# A nanobody against a DUF3461 family protein

Our target is a DUF3461 family protein from a Gammaproteobacteria bacterium. The site we are looking at combines helices, strands and the loops beside them.

Here is the target sequence: MKKYPRLDEMGVNNPQEIEKFLIYTTDNFDILRIIYERKKGSLLPVSKNYKFPRIKKSVMVDSGTRQTEVIFESAPAFREALSELEQLKAARDQGADLSELITEEVRLLEEDVALRIEYIKSLIKKVK

And here is our starting nanobody: EVQLVESGGGLVQAGGSLRLSCVASGINVENSGLAWYRQPPGNERDWVATILGTLLEYADSVKGRFTVSRDNAKNTLYLQMNSLEPEDTATYYCWDMEYDIWGQGTLVTVSS

Backbone model:
């Protein structure tokens, strides 16, 4: 029984190990990059790319002249894979306790403060 | 390493049928997203069909005439082409979405 059947059919057999995913779109393809959690001792996370063909359509843009244009639409396979990845992310967000969410927000704030301090320091060096 | 090898192309009269094969190695067709493309003489490659798990997707120009299937035991993808038209003349390619790998192609010629 597969909780994420589309991901399993793509060869994504360990969806719980997915850290994040990225989407890049061209006219002809939706490209899905899946990035897995880095294993202890590994320098880099494993990532894999999947190219989904987009569906080419001719659509009438002016019925008076019968002029058409070509457009590209995302395929059902891509939309289903993306939906499953979004479900996975949502389930993980619901499973996170409040302490973990607060800790991440603190970390992000610390980074923002550090960047602002460096900017302020750079301005101080320019005062004469 | 991943390889795809197409076969089954040839000369057929309009209205005829032909079945193309794509034998895969280095991947498992059951767990892969695969597609058929075709390149008419002097033109760019056009998408024909995709299979991913139970999803089958077809270009409008081939819907109802072409059927994709696979044989997991033989690790082979098929394209059954029926009611062929001269406009179907092209080199047909098998393609894998994960590895972005093409086969060498197989030529189909449909005569009127």
């Amino acid at each position: 029984m597969k909780k994420y059947p589309r991901l399993d059919e793509m060869g994504v057999n360990n969806p719980q190990e997915i850290e994040k995913f990225l989407i890049y779109t061209t006219d002809n393809f939706d490209i899905l990059r899946i990035i897995y959690e880095r294993k202890k001792g590994s320098l880099l996370p494993v990532s894999k790319n999947y190219k989904f063909p987009r569906i080419k359509k001719s659509v009438m843009v002016d019925s008076g002249t019968r002029q058409t244009e070509v457009i590209f639409e995302s395929a059902p396979a891509f939309r289903e894979a993306l939906s499953e990845l979004e479900q996975l992310k949502a389930a993980r967000d619901q499973g996170a306790d409040l302490s973990e969410l607060i800790t991440e927000e603190v970390r992000l704030l610390e980074e923002d403060v550090a960047l602002r301090i460096e900017y302020i320091k750079s301005l101080i060096k320019k005062v004469k | 390493e991943v390889q795809l090898v197409e076969s089954g192309g040839g000369l057929v009269q309009a209205g005829g049928s032909l079945r193309l094969s794509c034998v895969a190695s280095g991947i498992n067709v059951e767990n892969s997203g695969l597609a058929w493309y075709r390149q008419p003489p002097g033109n760019e490659r056009d998408w024909v069909a995709t299979i991913l798990g139970t999803l089958l997707e077809y270009a409008d120009s081939v819907k109802g005439r072409f059927t994709v299937s696979r044989d997991n035991a033989k690790n082979t993808l098929y394209l059954q082409m029926n009611s062929l038209e001269p406009e179907d003349t092209a080199t047909y390619y098998c393609w894998d979405m994960e590895y972005d790998i093409w086969g060498q192609g197989t030529l189909v010629t449909v005569s009127s």

Numbering runs sequentially along each chain, with no antibody scheme. Every structure and binding outcome here is predicted, and none is measured.

At the outset, the binder's CDR1 loop makes backbone hydrogen bonds with target Glu9 and Gly11. CDR2 rests on the target's helices around Arg6 and Ala77, CDR3 follows its strand through Lys51, and framework Trp47 covers target Pro53 and Ile55. We compare each design with the best so far, which I call the template.

## The strand and the neighbouring helices

Here's what Glu98Gln in CDR3 does to this binder: it raises predicted affinity. The glutamate forms a salt bridge with target Lys48 and lies against Tyr50, while glutamine keeps only the tyrosine contact. Perhaps the bridge does not repay the cost of drawing a charge out of water. This design becomes the template.

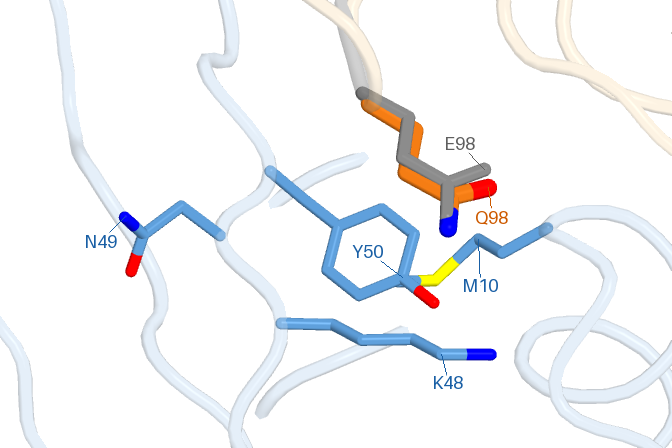
Glu98Gln, with the old side chain gray, the new one orange, and target Met10, Lys48, Asn49 and Tyr50 blue. Dashes in these pictures mark polar contacts in a single prediction; the description keeps to bonds found in a majority of the models.

Swapped into the template together, Glu30Asp and Gly33Tyr in CDR1 severely impair predicted binding. Beforehand, Glu30 only grazes target Glu9, and Gly33 has no consistent partner. Afterwards the binder cannot be placed reliably. Tyrosine may not fit where glycine sits, but we cannot separate the mutations, and neither is kept.

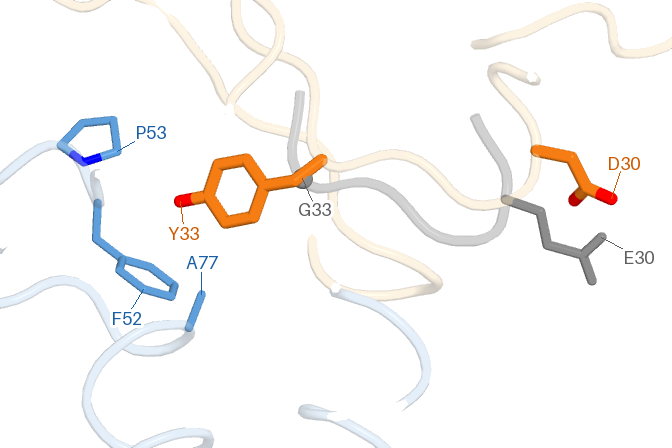
Gly33Tyr and Glu30Asp, with target Phe52, Pro53 and Ala77.

What Thr54Ser in CDR2 does to modelled binding is essentially nothing. Either residue just brushes target Arg6 and Glu9, so threonine's extra methyl group seems to matter little. The template stays.

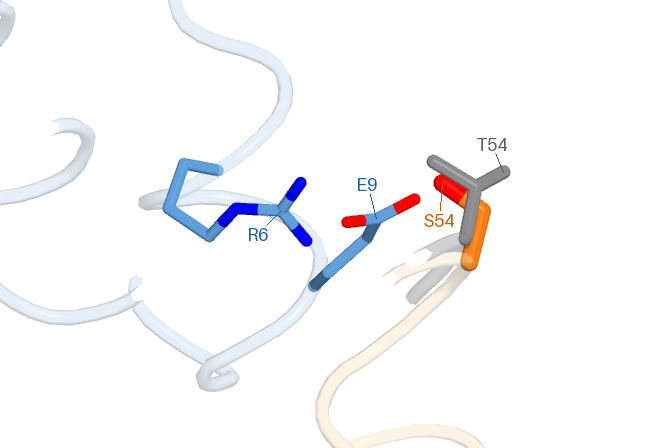
Thr54Ser beside target Arg6 and Glu9.

With Asp100Tyr installed in CDR3, we expect a far inferior binder. Aspartate both leans on target Lys51 and pairs with its charge. Tyrosine preserves the contact but not the salt bridge, which probably explains the drop, despite a new contact between binder Glu57 and target Ala75. We keep aspartate.

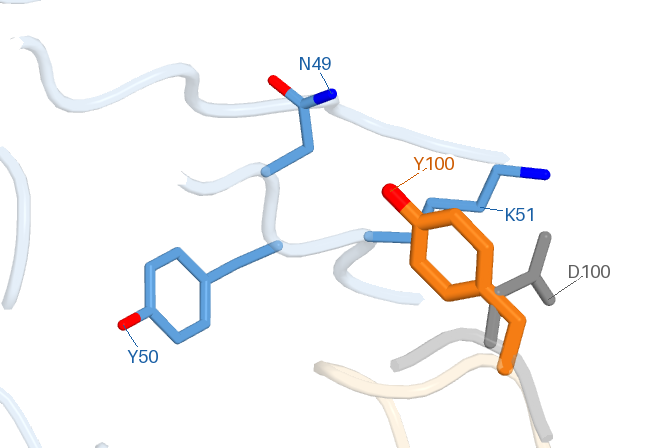
Asp100Tyr with target Asn49, Tyr50 and Lys51.

The prediction for Trp95Leu, also in CDR3, is that it makes the nanobody bind far worse. Tryptophan's broad ring spans target Phe29, Lys51 and Pro53, whereas leucine scarcely reaches Phe29. Binder Met97 picks up Pro53, but apparently cannot replace the lost surface. Tryptophan stays.

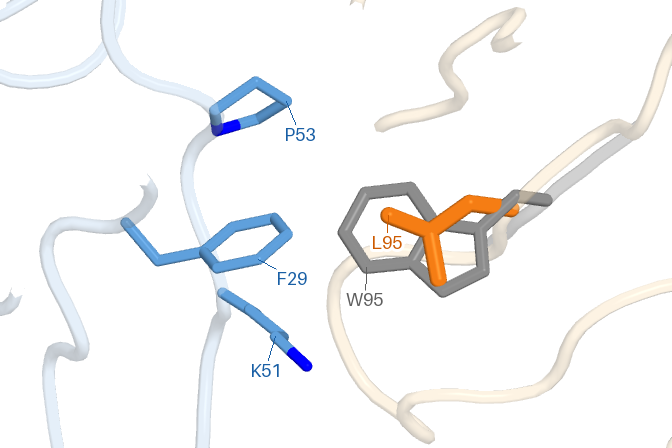
Trp95Leu with target Phe29, Lys51 and Pro53.

## CDR1 and CDR2 along the helices

Here's what Leu52Pro in CDR2 does: it sharply lowers predicted affinity. Leucine nestles against target Arg6, Met10 and Ala77, with a backbone hydrogen bond to Arg6. Proline leaves us without a trustworthy model of the complex, plausibly because its ring constrains the backbone and cannot fill the same space. We retain leucine.

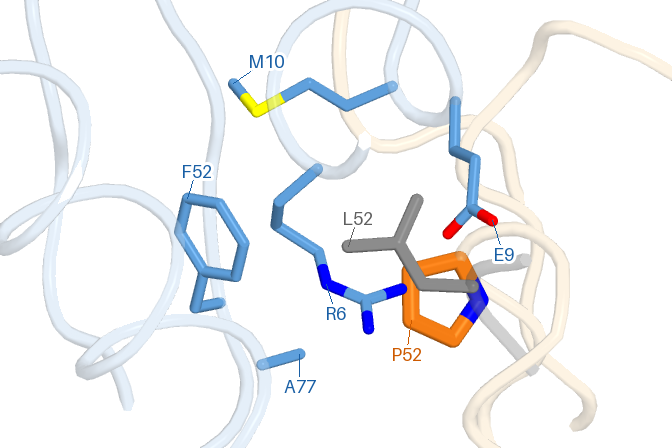
Leu52Pro among target Arg6, Glu9, Met10, Phe52 and Ala77.

Introduced into the template, Glu30Gln does not appreciably alter computed binding. Charged or neutral, this CDR1 residue only skims target Glu9, suggesting that its negative charge matters little. The template is unchanged.

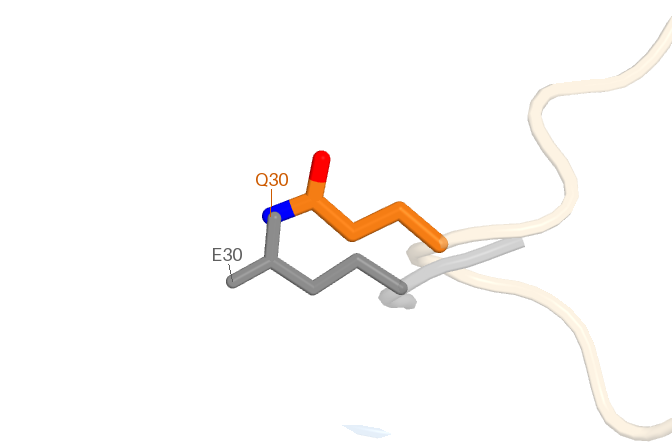
Glu30Gln, with no target residue near enough to draw.

What Leu55Ser in CDR2 does to predicted binding is improve it. Leucine sits against target Arg6, Ala77 and Glu80, while the small, polar serine hardly meets Arg6 and Ala77. Elsewhere, binder Leu52 gains contact with target Phe52, and binder Glu57 loses its hydrogen bond to the Ala77 backbone. A smaller neighbour may let Leu52 settle better, though the contacts alone leave that open. Ser55 joins the template.

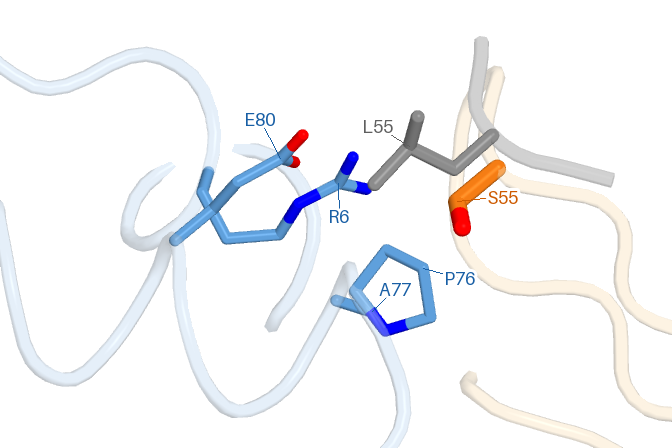
Leu55Ser with target Arg6, Pro76, Ala77 and Glu80.

With Asn31Thr in CDR1, we expect a roughly equivalent binder. In this template, asparagine has only glancing contact with target Glu9, Met10 and Gly11, and threonine behaves likewise. We do not carry it forward.

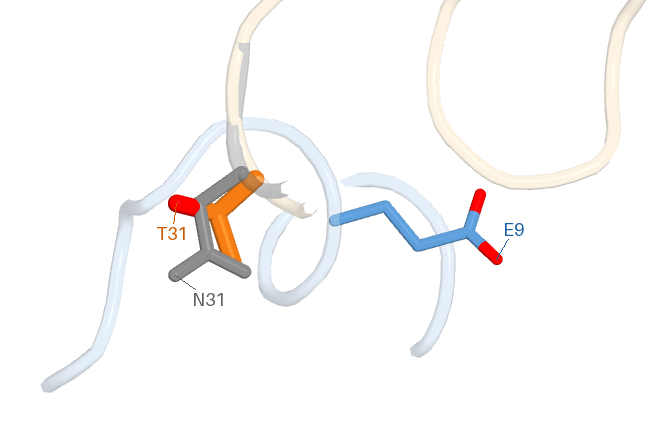
Asn31Thr near target Glu9.

For Leu52Tyr, the computed verdict is much worse binding. Binder Leu52 now fits against target Arg6, Met10 and Phe52, retaining its backbone hydrogen bond. With tyrosine, no dependable binding arrangement emerges. Its rigid ring may be too large for this spot, and the template stands.

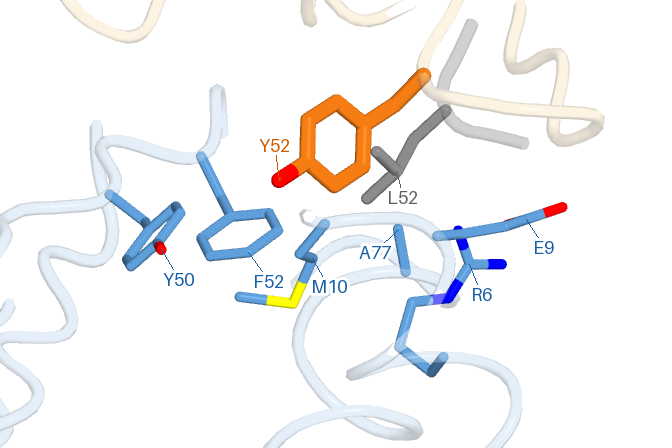
Leu52Tyr among target Arg6, Met10, Tyr50, Phe52 and Ala77.

Here's what Ser32Tyr in CDR1 does: it greatly lowers modelled affinity. Serine lightly touches target Glu9, and tyrosine finds no lasting partner. So small a contact change does not explain the loss, although bulk might disturb the loop. We keep serine.

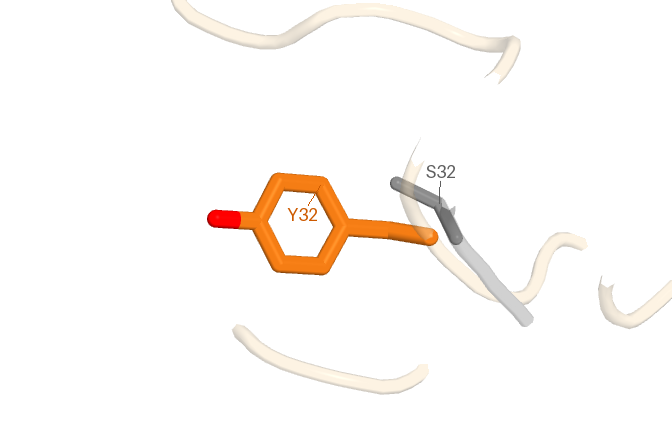
Ser32Tyr, with no target residue close enough to show.

## Around the target's Glu9 and Met10

Placed in the template's CDR3, Gln98Tyr impairs predicted binding. Glutamine rests on target Tyr50, and the new ring reaches Met10 and Lys48 as well. Touching more of the target is evidently not enough; the ring may fit awkwardly. Glutamine remains.

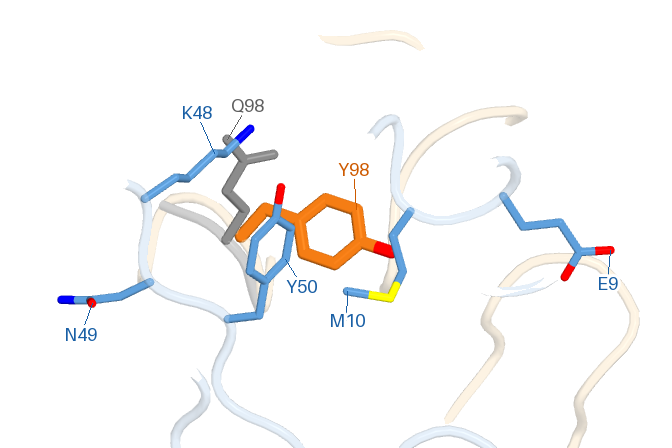
Gln98Tyr with target Glu9, Met10, Lys48 and Tyr50.

What Glu30Lys and Asn31Lys together do to computed binding is improve it. Position 30 goes from no consistent contact to grazing target Glu9. Where Asn31 only skims the surface, Lys31 lies against target Asp8 and Gly11, forming a salt bridge with Asp8, a hydrogen bond to Asn13 and a backbone hydrogen bond with Gly11.

Binder Ser32 also regains its backbone bond with target Glu9, and Leu52 its contacts with Glu9 and Ala77. Positive charge plausibly suits this acidic stretch, but neither mutation is tested alone, so the credit belongs to the pair. Both enter the template.

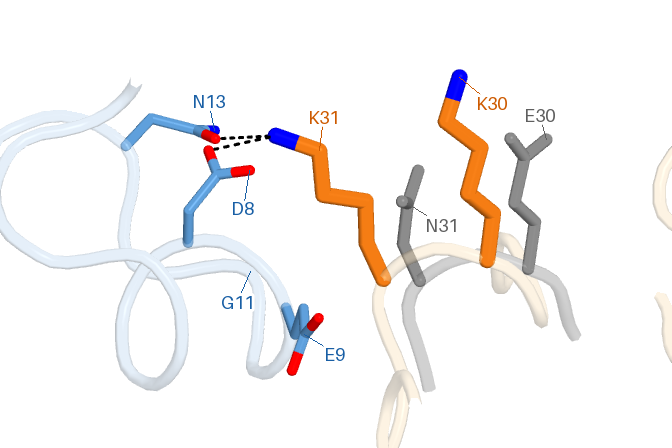
Asn31Lys and Glu30Lys, with target Asp8, Glu9, Gly11 and Asn13.

With Ala35Asp in CDR1 and Ser55Phe in CDR2, we expect a much poorer binder. Ala35 has no regular target contact, Ser55 just brushes target Arg6 and Ala77, and the variant's placement is uncertain. The new charge could unsettle the nanobody, or the ring could crowd the helices. We cannot tell which, and keep neither.

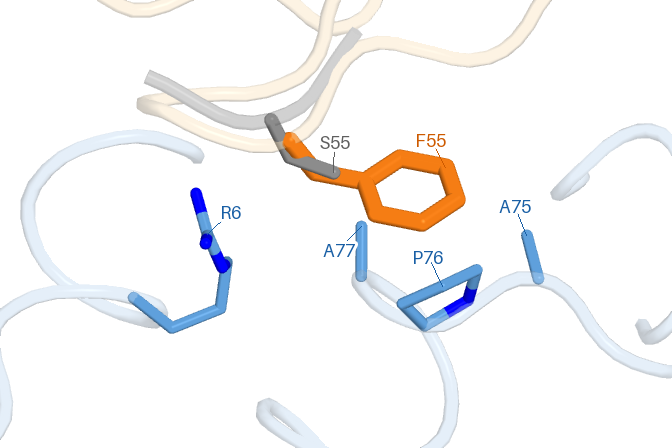
Ser55Phe, laid onto the earlier design's pose, with target Arg6, Ala75, Pro76 and Ala77.

The prediction for Leu52Phe is far weaker binding. Phenylalanine keeps the backbone bond to target Arg6 and contact with Met10 and Phe52, but loses leucine's packing against Arg6, Glu9 and Ala77. Binder Lys31 also loses its Asp8 salt bridge and its hold on Gly11. Since both side chains at 52 are hydrophobic, shape seems to be the issue. Leucine stays.

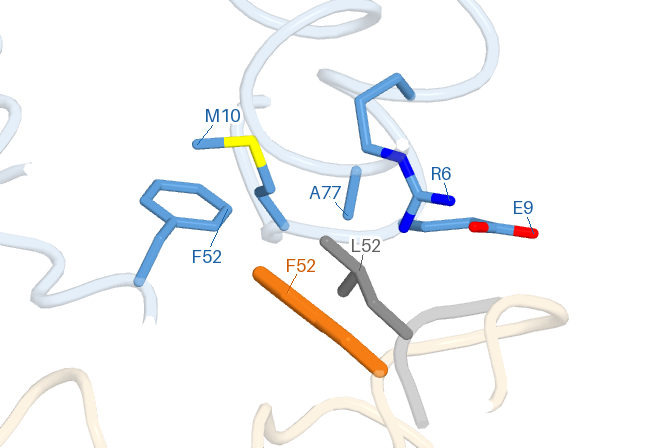
Leu52Phe among target Arg6, Glu9, Met10, Phe52 and Ala77.

Here's what Ser32Arg does: it lowers predicted affinity. The backbone bond with target Glu9 survives, but arginine adds no salt bridge, and binder Lys31 loses its hydrogen bond to target Asn13. As with tyrosine here, size may be the problem. The template is retained.

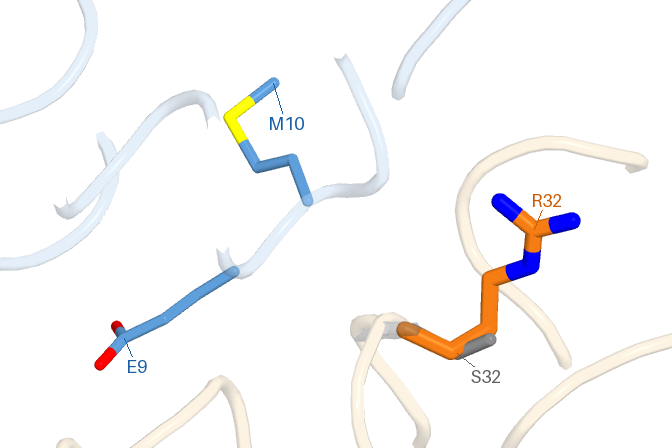
Ser32Arg beside target Glu9 and Met10.

Swapped into the template, Gln98Asp strongly impairs modelled binding. The shorter, acidic side chain trades target Tyr50 for contact with Lys48, without a salt bridge. Binder Thr54 gains a backbone hydrogen bond to target Glu9, but Lys31 lets go of target Gly11 and Asn13, suggesting a shift that reaches CDR1. We keep glutamine.

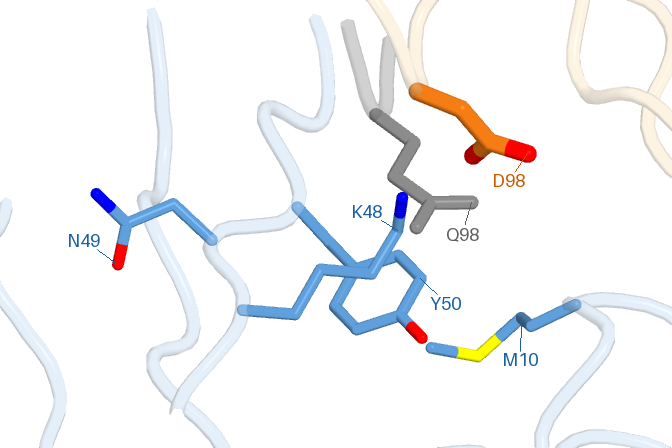
Gln98Asp with target Met10, Lys48, Asn49 and Tyr50.

What Leu52Tyr does to predicted binding, now in the template carrying both new lysines, is reduce it drastically. Leucine contacts target Arg6, Glu9, Met10, Phe52 and Ala77, whereas tyrosine again yields no reliable complex. The altered CDR1 apparently cannot rescue a ring here, and the template holds.

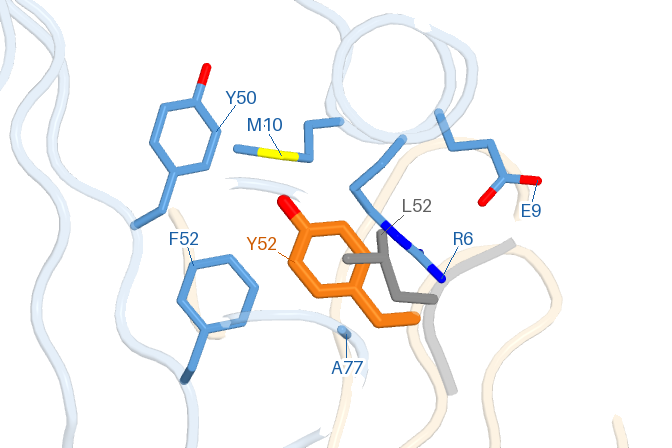
Leu52Tyr with target Arg6, Glu9, Met10, Tyr50, Phe52 and Ala77.

## The whole interface

Our best design carries Glu30Lys, Asn31Lys, Leu55Ser and Glu98Gln. It is predicted to bind far better than the start, with a confidently modelled interface.

Here is its sequence: EVQLVESGGGLVQAGGSLRLSCVASGINVKKSGLAWYRQPPGNERDWVATILGTSLEYADSVKGRFTVSRDNAKNTLYLQMNSLEPEDTATYYCWDMQYDIWGQGTLVTVSS

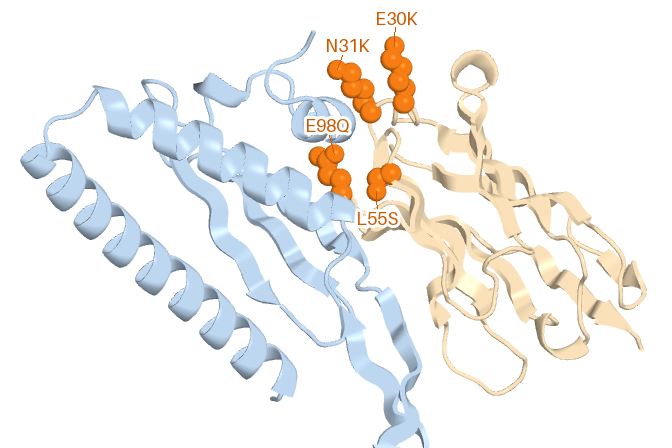
The final complex, with the target pale blue, the binder pale orange and side chains that differ from the start as orange spheres.

So what does this target want? Along its strands, the predictions favor a broad aromatic at binder position 95 and an acid at 100, both meeting target Lys51. At 98 they favor neutral glutamine against target Tyr50 over either acid or tyrosine. Binder Met97 pairs with the strand's backbone, Trp47 covers target Pro53 and Ile55, and Asp46 forms a salt bridge with target Lys56, though no mutation tests these.

Near the helices, they favor leucine at binder position 52, small serines at 32 and 55, and the lysine pair at 30 and 31, with Lys31 reaching target Asp8. They argue against proline or aromatic rings at 52, bulk at 32, shrinking Trp95 and giving up the salt bridge at 100.